Substitutions in a minibinder against AcnR

The target was the HTH-type transcriptional repressor AcnR from Corynebacterium jeikeium.

Target sequence: MPKVSDTDLAERKVEILSGARHCFATYGYDGATVARLEETIGKSRGAIFHHYGNKDQLFLEVAHEDMRKMAELAADEGLIGAIRTLVKSNDLTDWWGMRVEITRRVNIDPCFAAKWELDQLALRETVRTRLREQRASGRIRKDVEIETIAQTLELVLEGVLGRLAQRQGTEGLSDALDFVESALRSPGH

Starting binder sequence: SSDSKYSVILRKGDKKLVARFDDLSGLLDVLDAVEEFLDSVEDSDEEYIFSMHLGPYDIYLTSKESIRRAVRILRALKEEGGWDF

Here is the predicted structure of the unmutated complex.
């Protein structure tokens, strides 16, 4: 049997998840048949499903990876900074296409919806924790409740996703995000 | 082994709840214990530290509200039979 290194396993996982995201974004969940997953990933169903079990688990793992990335960016840069980074990504089409498929599946699969909500919970807490820290350091206005600020930022995220899902482009988005950021600052900053 | 397949750890100050298990049959009992812990601990400036490992999920939460929400979600998933891990 050929020996598989830790580096080879990591590369294999990246290939599988990247190709799966592309397949789901292109064909939708139902249209991402096993044959199409094999074609877009470039691996046999045995190689794909050895680690992920089935299509449902593969879809969930792509969704988990995408949410972990969002949470990491939000922790480092804030939610607006995370949005800027994702909009600049070369993989933008696959990323927002996957988010459209996640939204559709949430509406029809209660078990997936609950698993996705669990992922969203970690992001929501990250956003609020960072806002409290920023306010404590004097960077965030004190005359609006943290929860109101957080919900405003979350609505901005949903608006950006909706715009991208409708293929409206990103013209003017940077200026809009600058305006939102300036509205959060303490007077005199 | 000491590397149980699933775990839930919840801490507030000196108080701690640890549950480690190898299948999901005990999950509802663990969730009940989490809720009892949250109800029994006095409010203070100290953060909760909630750490959960359940299959693909490694989740860290630090507020009472978020932990109660996670418990509600997990209980619903167990009742619907939809958690494969």
């Amino acid at each position: 049997m050929p020996k598989v290194s830790d580096t080879d396993l990591a590369e294999r996982k990246v290939e599988i998840l990247s190709g799966a995201r592309h397949c789901f974004a292109t064909y939708g969940y139902d249209g991402a048949t096993v044959a199409r997953l094999e074609e877009t990933i470039g691996k046999s169903r045995g190689a794909i499903f050895h680690h992920y079990g089935n299509k449902d688990q593969l879809f969930l793992e792509v969704a988990h990876e995408d949410m972990r990335k969002m949470a990491e960016l939000a922790a480092d840069e804030g939610l607006i900074g995370a949005i800027r980074t994702l909009v600049k990504s070369n993989d933008l089409t696959d990323w927002w296409g996957m988010r459209v498929e996640i939204t559709r599946r949430v509406n029809i699969d209660p078990c997936f919806a609950a698993k996705w909500e669990l992922d969203q919970l970690a992001l929501r807490e990250t956003v609020r924790t960072r806002l409290r820290e920023q306010r404590a350091s004097g960077r965030i206005r004190k005359d609006v409740e943290i929860e109101t600020i957080a919900q405003t930022l979350e609505l901005v995220l949903e608006g950006v996703l909706g715009r991208l899902a409708q293929r409206q482009g990103t013209e003017g988005l940077s200026d809009a995000l600058d305006f939102v950021e300036s509205a959060l600052r303490s007077p005199g900053h | 082994s000491s590397d149980s397949k699933y775990s839930v750890i919840l801490r507030k100050g000196d108080k701690k709840l640890v549950a480690r298990f190898d299948d999901l049959s005990g999950l509802l009992d663990v969730l009940d214990a989490v809720e009892e812990f949250l109800d029994s601990v006095e409010d203070s400036d100290e953060e909760y530290i909630f750490s959960m490992h359940l299959g693909p999920y490694d989740i860290y939460l630090t507020s009472k509200e978020s932990i109660r929400r996670a418990v509600r979600i997990l209980r619903a998933l167990k009742e619907e039979g939809g958690w494969d891990f």

All structures and effects on binding were computed rather than measured, and may be mistaken.

Step 1, I59Y+L61N+T62Y, left predicted binding about the same. The binder's I59 had rested on target L118, and the larger tyrosine also reached H64 and D119. However, N61 gave up most of the leucine's packing against target L121 and E125, and Y62 leaned on E125 without the threonine's hydrogen bonds. Gains and losses may have cancelled. The starting design remained the parent sequence, the best so far and the basis for the next step.

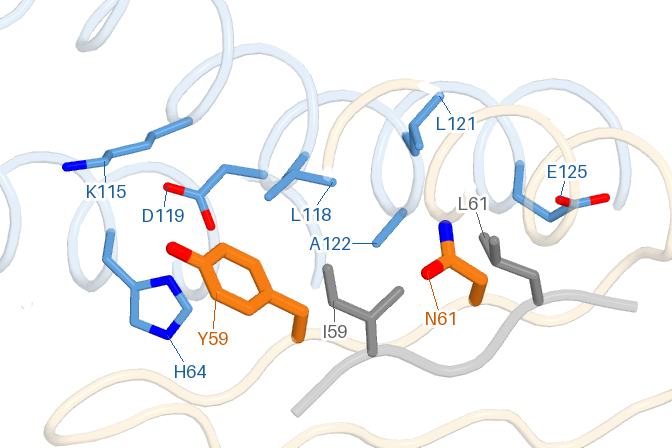
I59Y and L61N near target H64, L118, D119, L121 and E125, with old side chains gray, new ones orange and target residues blue. In every panel, a dashed line is a polar contact in that particular model; the text counts only contacts that most of the models share.

Step 2, P56I+A70L+A76V, was predicted to improve binding. In a binder loop, P56 had touched only target H64. I56 packed against both E61 and H64 and made a backbone hydrogen bond to H64, perhaps helped by removal of the constraining proline ring. On the binder's second helix, L70 settled against target L121, which alanine had only grazed, and V76 brushed A114. All three substitutions entered the parent sequence, their separate contributions unknown.

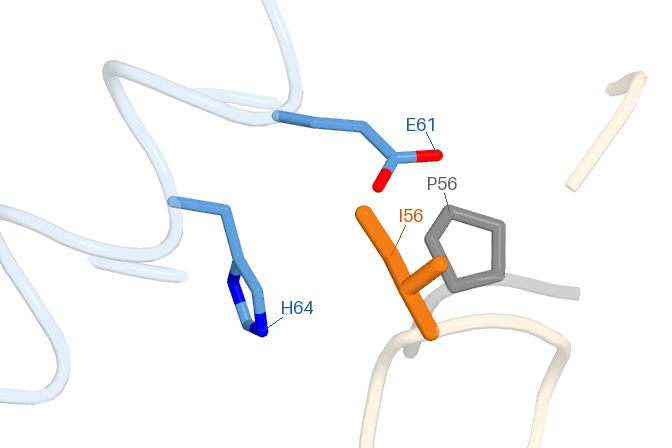
P56I beside target E61 and H64.

Step 3, I56Q+R69W+I73F, made the modelled interaction far weaker and was discarded. In the parent sequence, I56 had held target E61 and H64, R69 had lain against L121, and I73 had fitted among A114, E117 and L118. The altered binder could not be placed reliably, so crowding by the two aromatic rings was only a possible explanation.

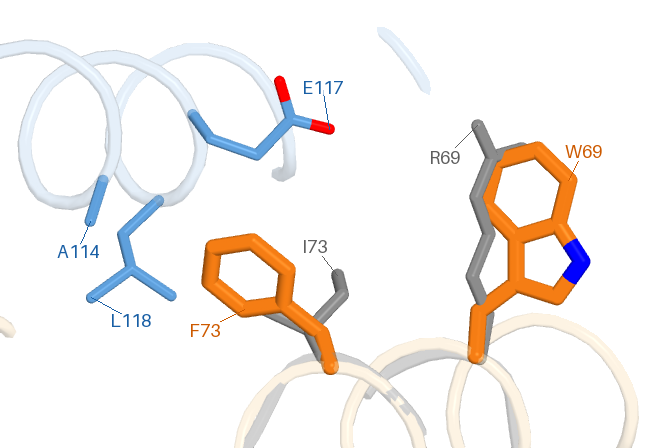
I73F and R69W near target A114, E117 and L118, with the old binder overlaid on the new pose.

Step 4, K64A+W83Y+D84N, was predicted to be harmless but no help, and was not kept. Binder positions 64 and 83 had no lasting target contact before or after, and N84 retained the aspartate's backbone hydrogen bond to target K115. The binder's L61 and L70 lost some packing at little apparent cost.

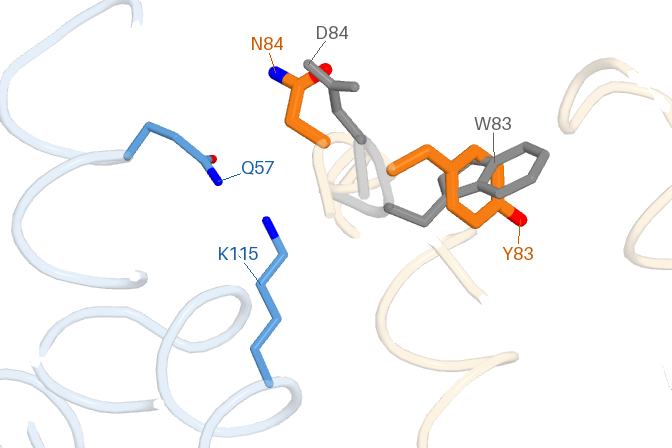
D84N and W83Y with target Q57 and K115.

Step 5, I56S+Y60R, was expected to reduce affinity. S56 hydrogen-bonded to target H64 but lacked the isoleucine's packing against E61 and H64, while binder position 60 only skimmed target E125 with either side chain. The lost packing seemed the likelier cause, despite a new hydrogen bond from binder T62 to target R132. The pair was dropped.

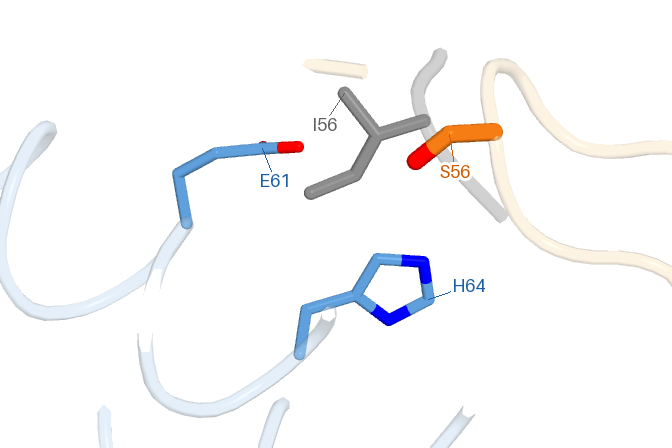
I56S beside target E61 and H64.

Step 6, S63K+L74K, was predicted to impair binding severely and was rejected. L74 had packed against target L118, and lysine abandoned that hydrophobic contact. K63 gained packing and a backbone hydrogen bond with target E125, which serine had hardly touched, but brought its positive charge close to R132. Either lysine could have hurt, and binder I56 also lost its backbone bond to target H64.

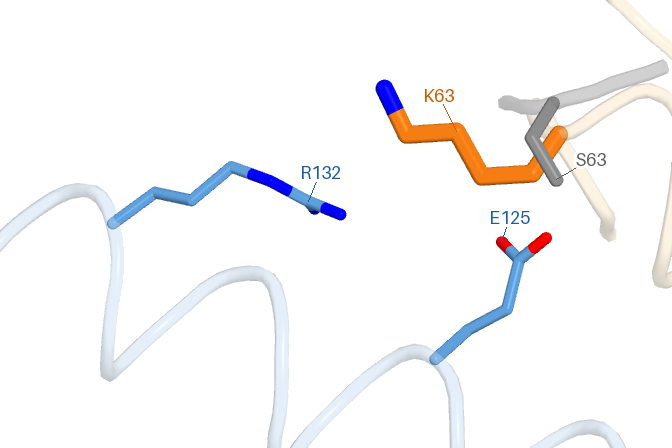
S63K with target E125 and R132.

With H53K+E80L in step 7, the modelled interaction got stronger. Binder position 53 made no stable target contact in either form. E80 had touched target P110 and C111, whereas L80 touched only P110. Leucine may have suited this nonpolar patch better than a carboxylate, though the contacts did not clearly explain the gain. Both substitutions joined the parent sequence.

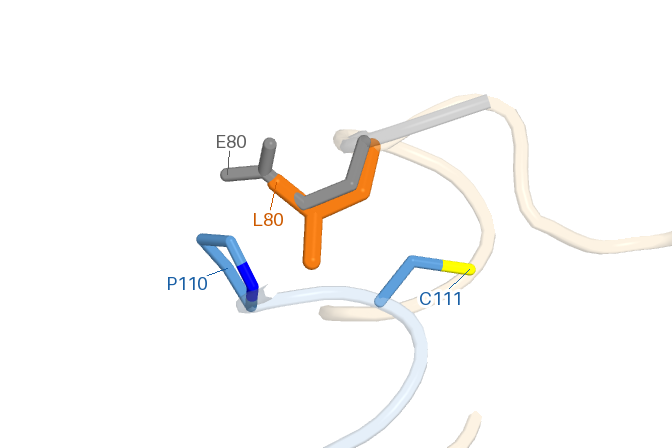
E80L beside target P110 and C111.

Step 8, Y60H+D84W, was predicted to be harmful and was set aside. H60, like the tyrosine, only grazed target E125. In the current parent sequence D84 formed a salt bridge with target K115, for which tryptophan offered just a backbone hydrogen bond. The bridge from binder R69 to target E117 also disappeared, so lost charge pairing may have outweighed some new packing elsewhere.

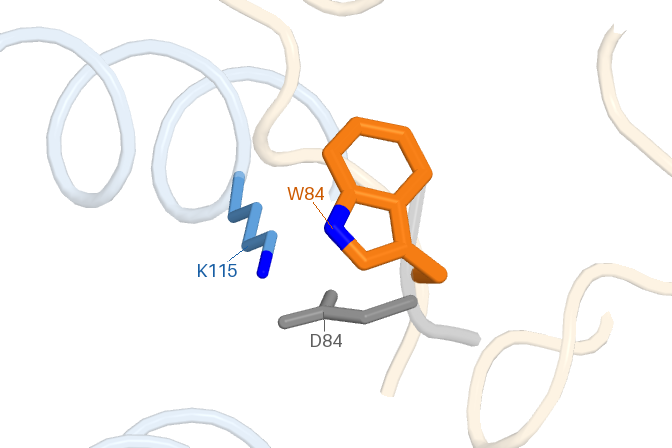
D84W next to target K115.

Step 9, Y60V+W83L, weakened the modelled interaction, and the parent sequence stood. Binder position 60 remained at the fringe of target E125, and position 83 still had no consistent partner. Direct contacts did not account for the result, although the bridge from binder R69 to target E117 was again missing.

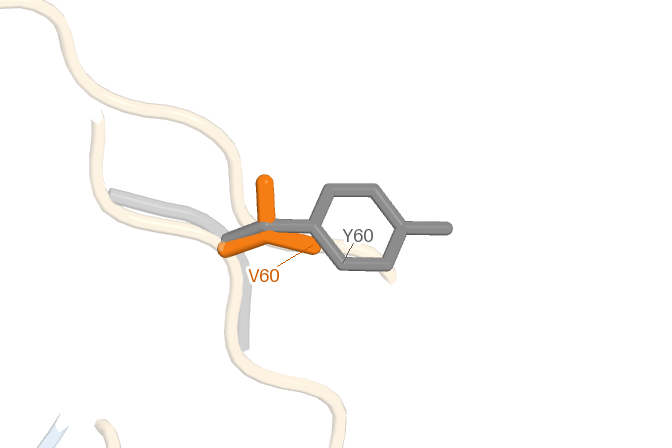
Y60V, with no target residue close enough to draw.

Step 10, K15R+I49T+K64A, was expected to reduce affinity slightly and was not carried forward. None of these binder positions engaged the target steadily, before or after. Any effect was presumably indirect: binder R69 and D84 lost their salt bridges, while the binder's tail gained backbone hydrogen bonds and packing with target K115.

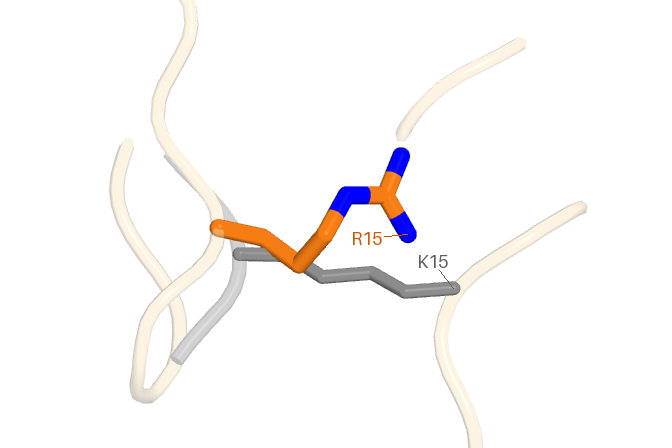
K15R, with no target residue near enough to show.

Predicted affinity was essentially unchanged by Y57F+D84N in step 11. Y57 had packed against target H64 and L118, and phenylalanine added L60, K115 and D119. N84 exchanged the salt bridge to target K115 for hydrogen bonds. Elsewhere, binder E47 paired with target R132, but some contacts with L121 and E125 were lost. The trade appeared even, and the parent sequence was retained.

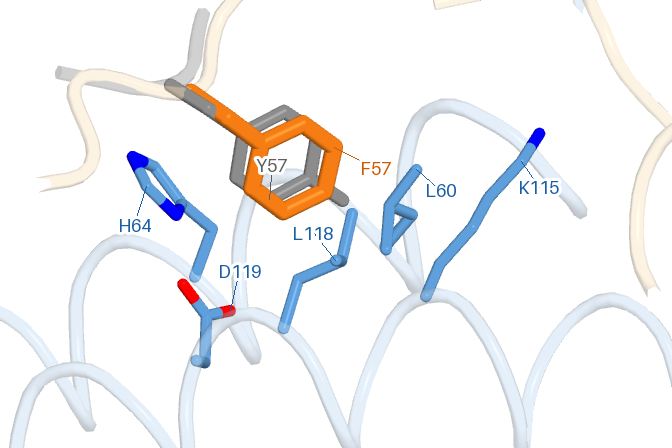
Y57F among target L60, H64, K115, L118 and D119.

Step 12, R69Y+F85W, was predicted to impair binding. Y69 kept the arginine's packing against target L121 but replaced its salt bridge to E117 with a hydrogen bond. W85 lost the phenylalanine's contact with target L118, and binder D84 no longer bridged to target K115. Any of these losses could have contributed, and neither substitution was kept.

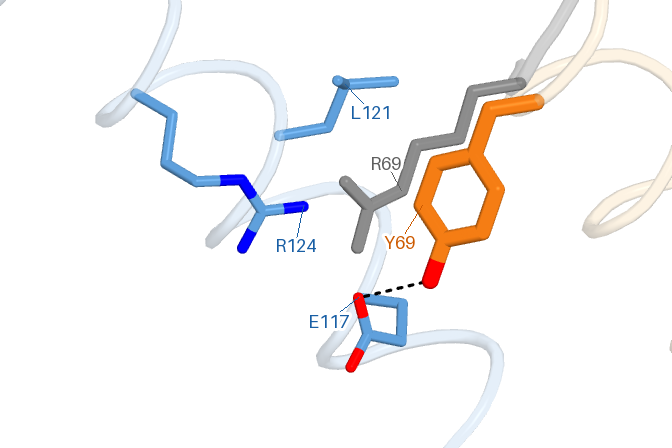
R69Y near target E117, L121 and R124.

After S2D+I56S+W83F in step 13, the modelled interaction got much weaker, and the set was discarded. Binder positions 2 and 83 had no persistent target contact in either form. This time S56 kept none of the isoleucine's hold on target E61 and H64. Together with step 5, this suggested that serine was too small or too polar for the site, although it was never tried alone.

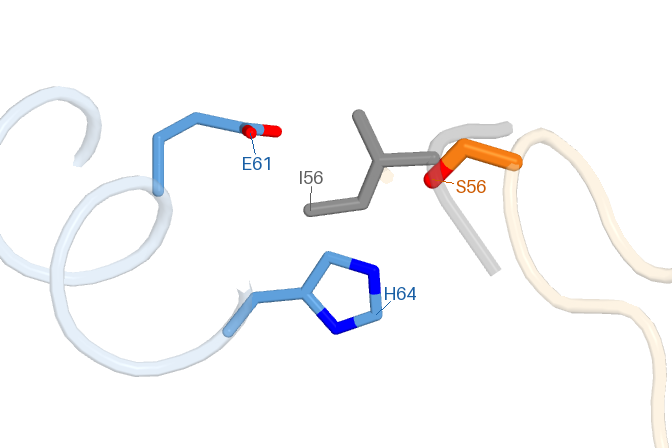
I56S with target E61 and H64.

Step 14, Y57L+L80M+D84Q, was expected to reduce affinity sharply and was dropped. L57 left target H64 and scarcely reached L118, and the neighbouring binder residue I56 lost its contacts too. Q84 made backbone hydrogen bonds to target Q57 and K115 in place of the salt bridge, while M80 touched C111 as well as P110. Since phenylalanine had been tolerated in step 11, an aromatic ring at binder position 57 may have helped seat the adjoining loop.

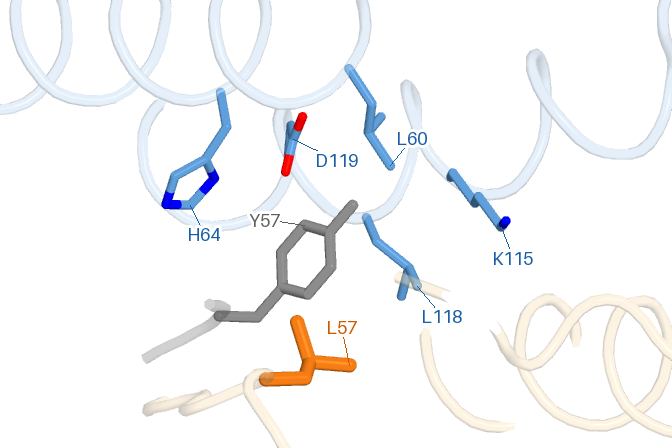
Y57L among target L60, H64, K115, L118 and D119.

Step 15, R69N+L70Y, was predicted to be neutral and was not adopted. N69 still lay against target L121, shedding both the salt bridge to E117 and the like-charge encounter with R124. The binder's R72 paired with target E117 instead, possibly compensating. Y70 covered target L118 as well as the L121 that leucine had contacted.

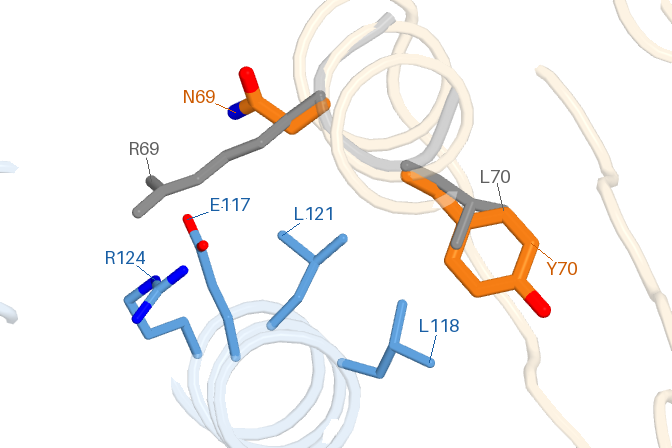
R69N and L70Y near target E117, L118, L121 and R124.

Step 16, Y60R+S66F, was expected to enhance affinity. S66 had offered a hydrogen bond to target E125, whereas F66 packed against L121, R124, E125 and R128. Long charged side chains have hydrocarbon stems that can cradle a ring. Binder I59 and L70 also gained contact with target L118. R60, like the tyrosine, only skimmed target E125, so S66F was the more plausible contributor, though it was not isolated. Both were kept.

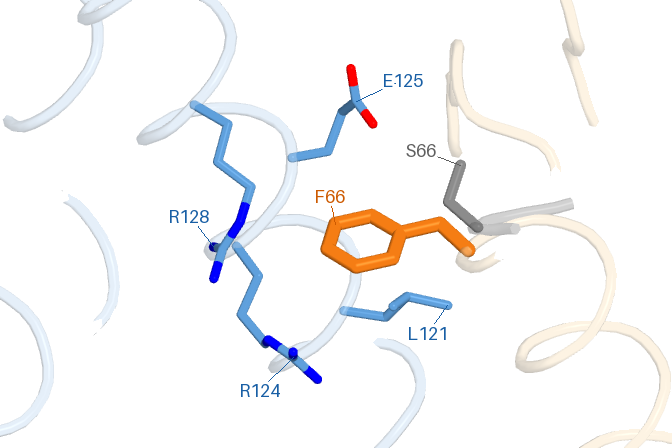
S66F among target L121, R124, E125 and R128.

The best design overall carried H53K+P56I+Y60R+S66F+A70L+A76V+E80L. It was predicted to bind far better than the start, with a confidently modelled interface.

Final binder sequence: SSDSKYSVILRKGDKKLVARFDDLSGLLDVLDAVEEFLDSVEDSDEEYIFSMKLGIYDIRLTSKEFIRRLVRILRVLKELGGWDF

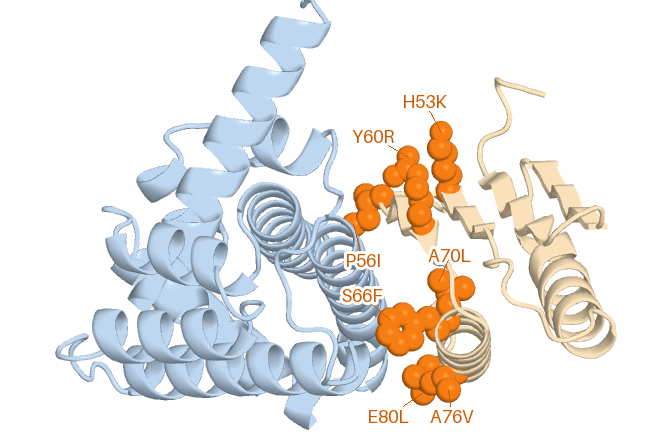
The final complex, with the target pale blue, the binder pale orange and side chains that differ from the start as orange spheres.

The predictions favored a binder that covered the target's helical face around A114, L118 and L121 with hydrophobic side chains, here I59, L61, L70, I73 and L77. They favored extending that cover with an aromatic ring at binder position 66, toward target R124 and R128, and leucine at 80, against target P110. Near target E61 and H64, the preferred binder residues were isoleucine at 56 and tyrosine or phenylalanine at 57. Polar contacts bordered this surface: binder T62 hydrogen-bonded to target E125 and R132, and binder R69 and D84 formed salt bridges with target E117 and K115, although asparagine was tolerated at either position.

The predictions disfavored binders with serine or glutamine at 56, leucine at 57, large aromatics at 69 or 84, or lysines at 63 and 74. Because every step combined substitutions, these preferences at single positions remained inferences.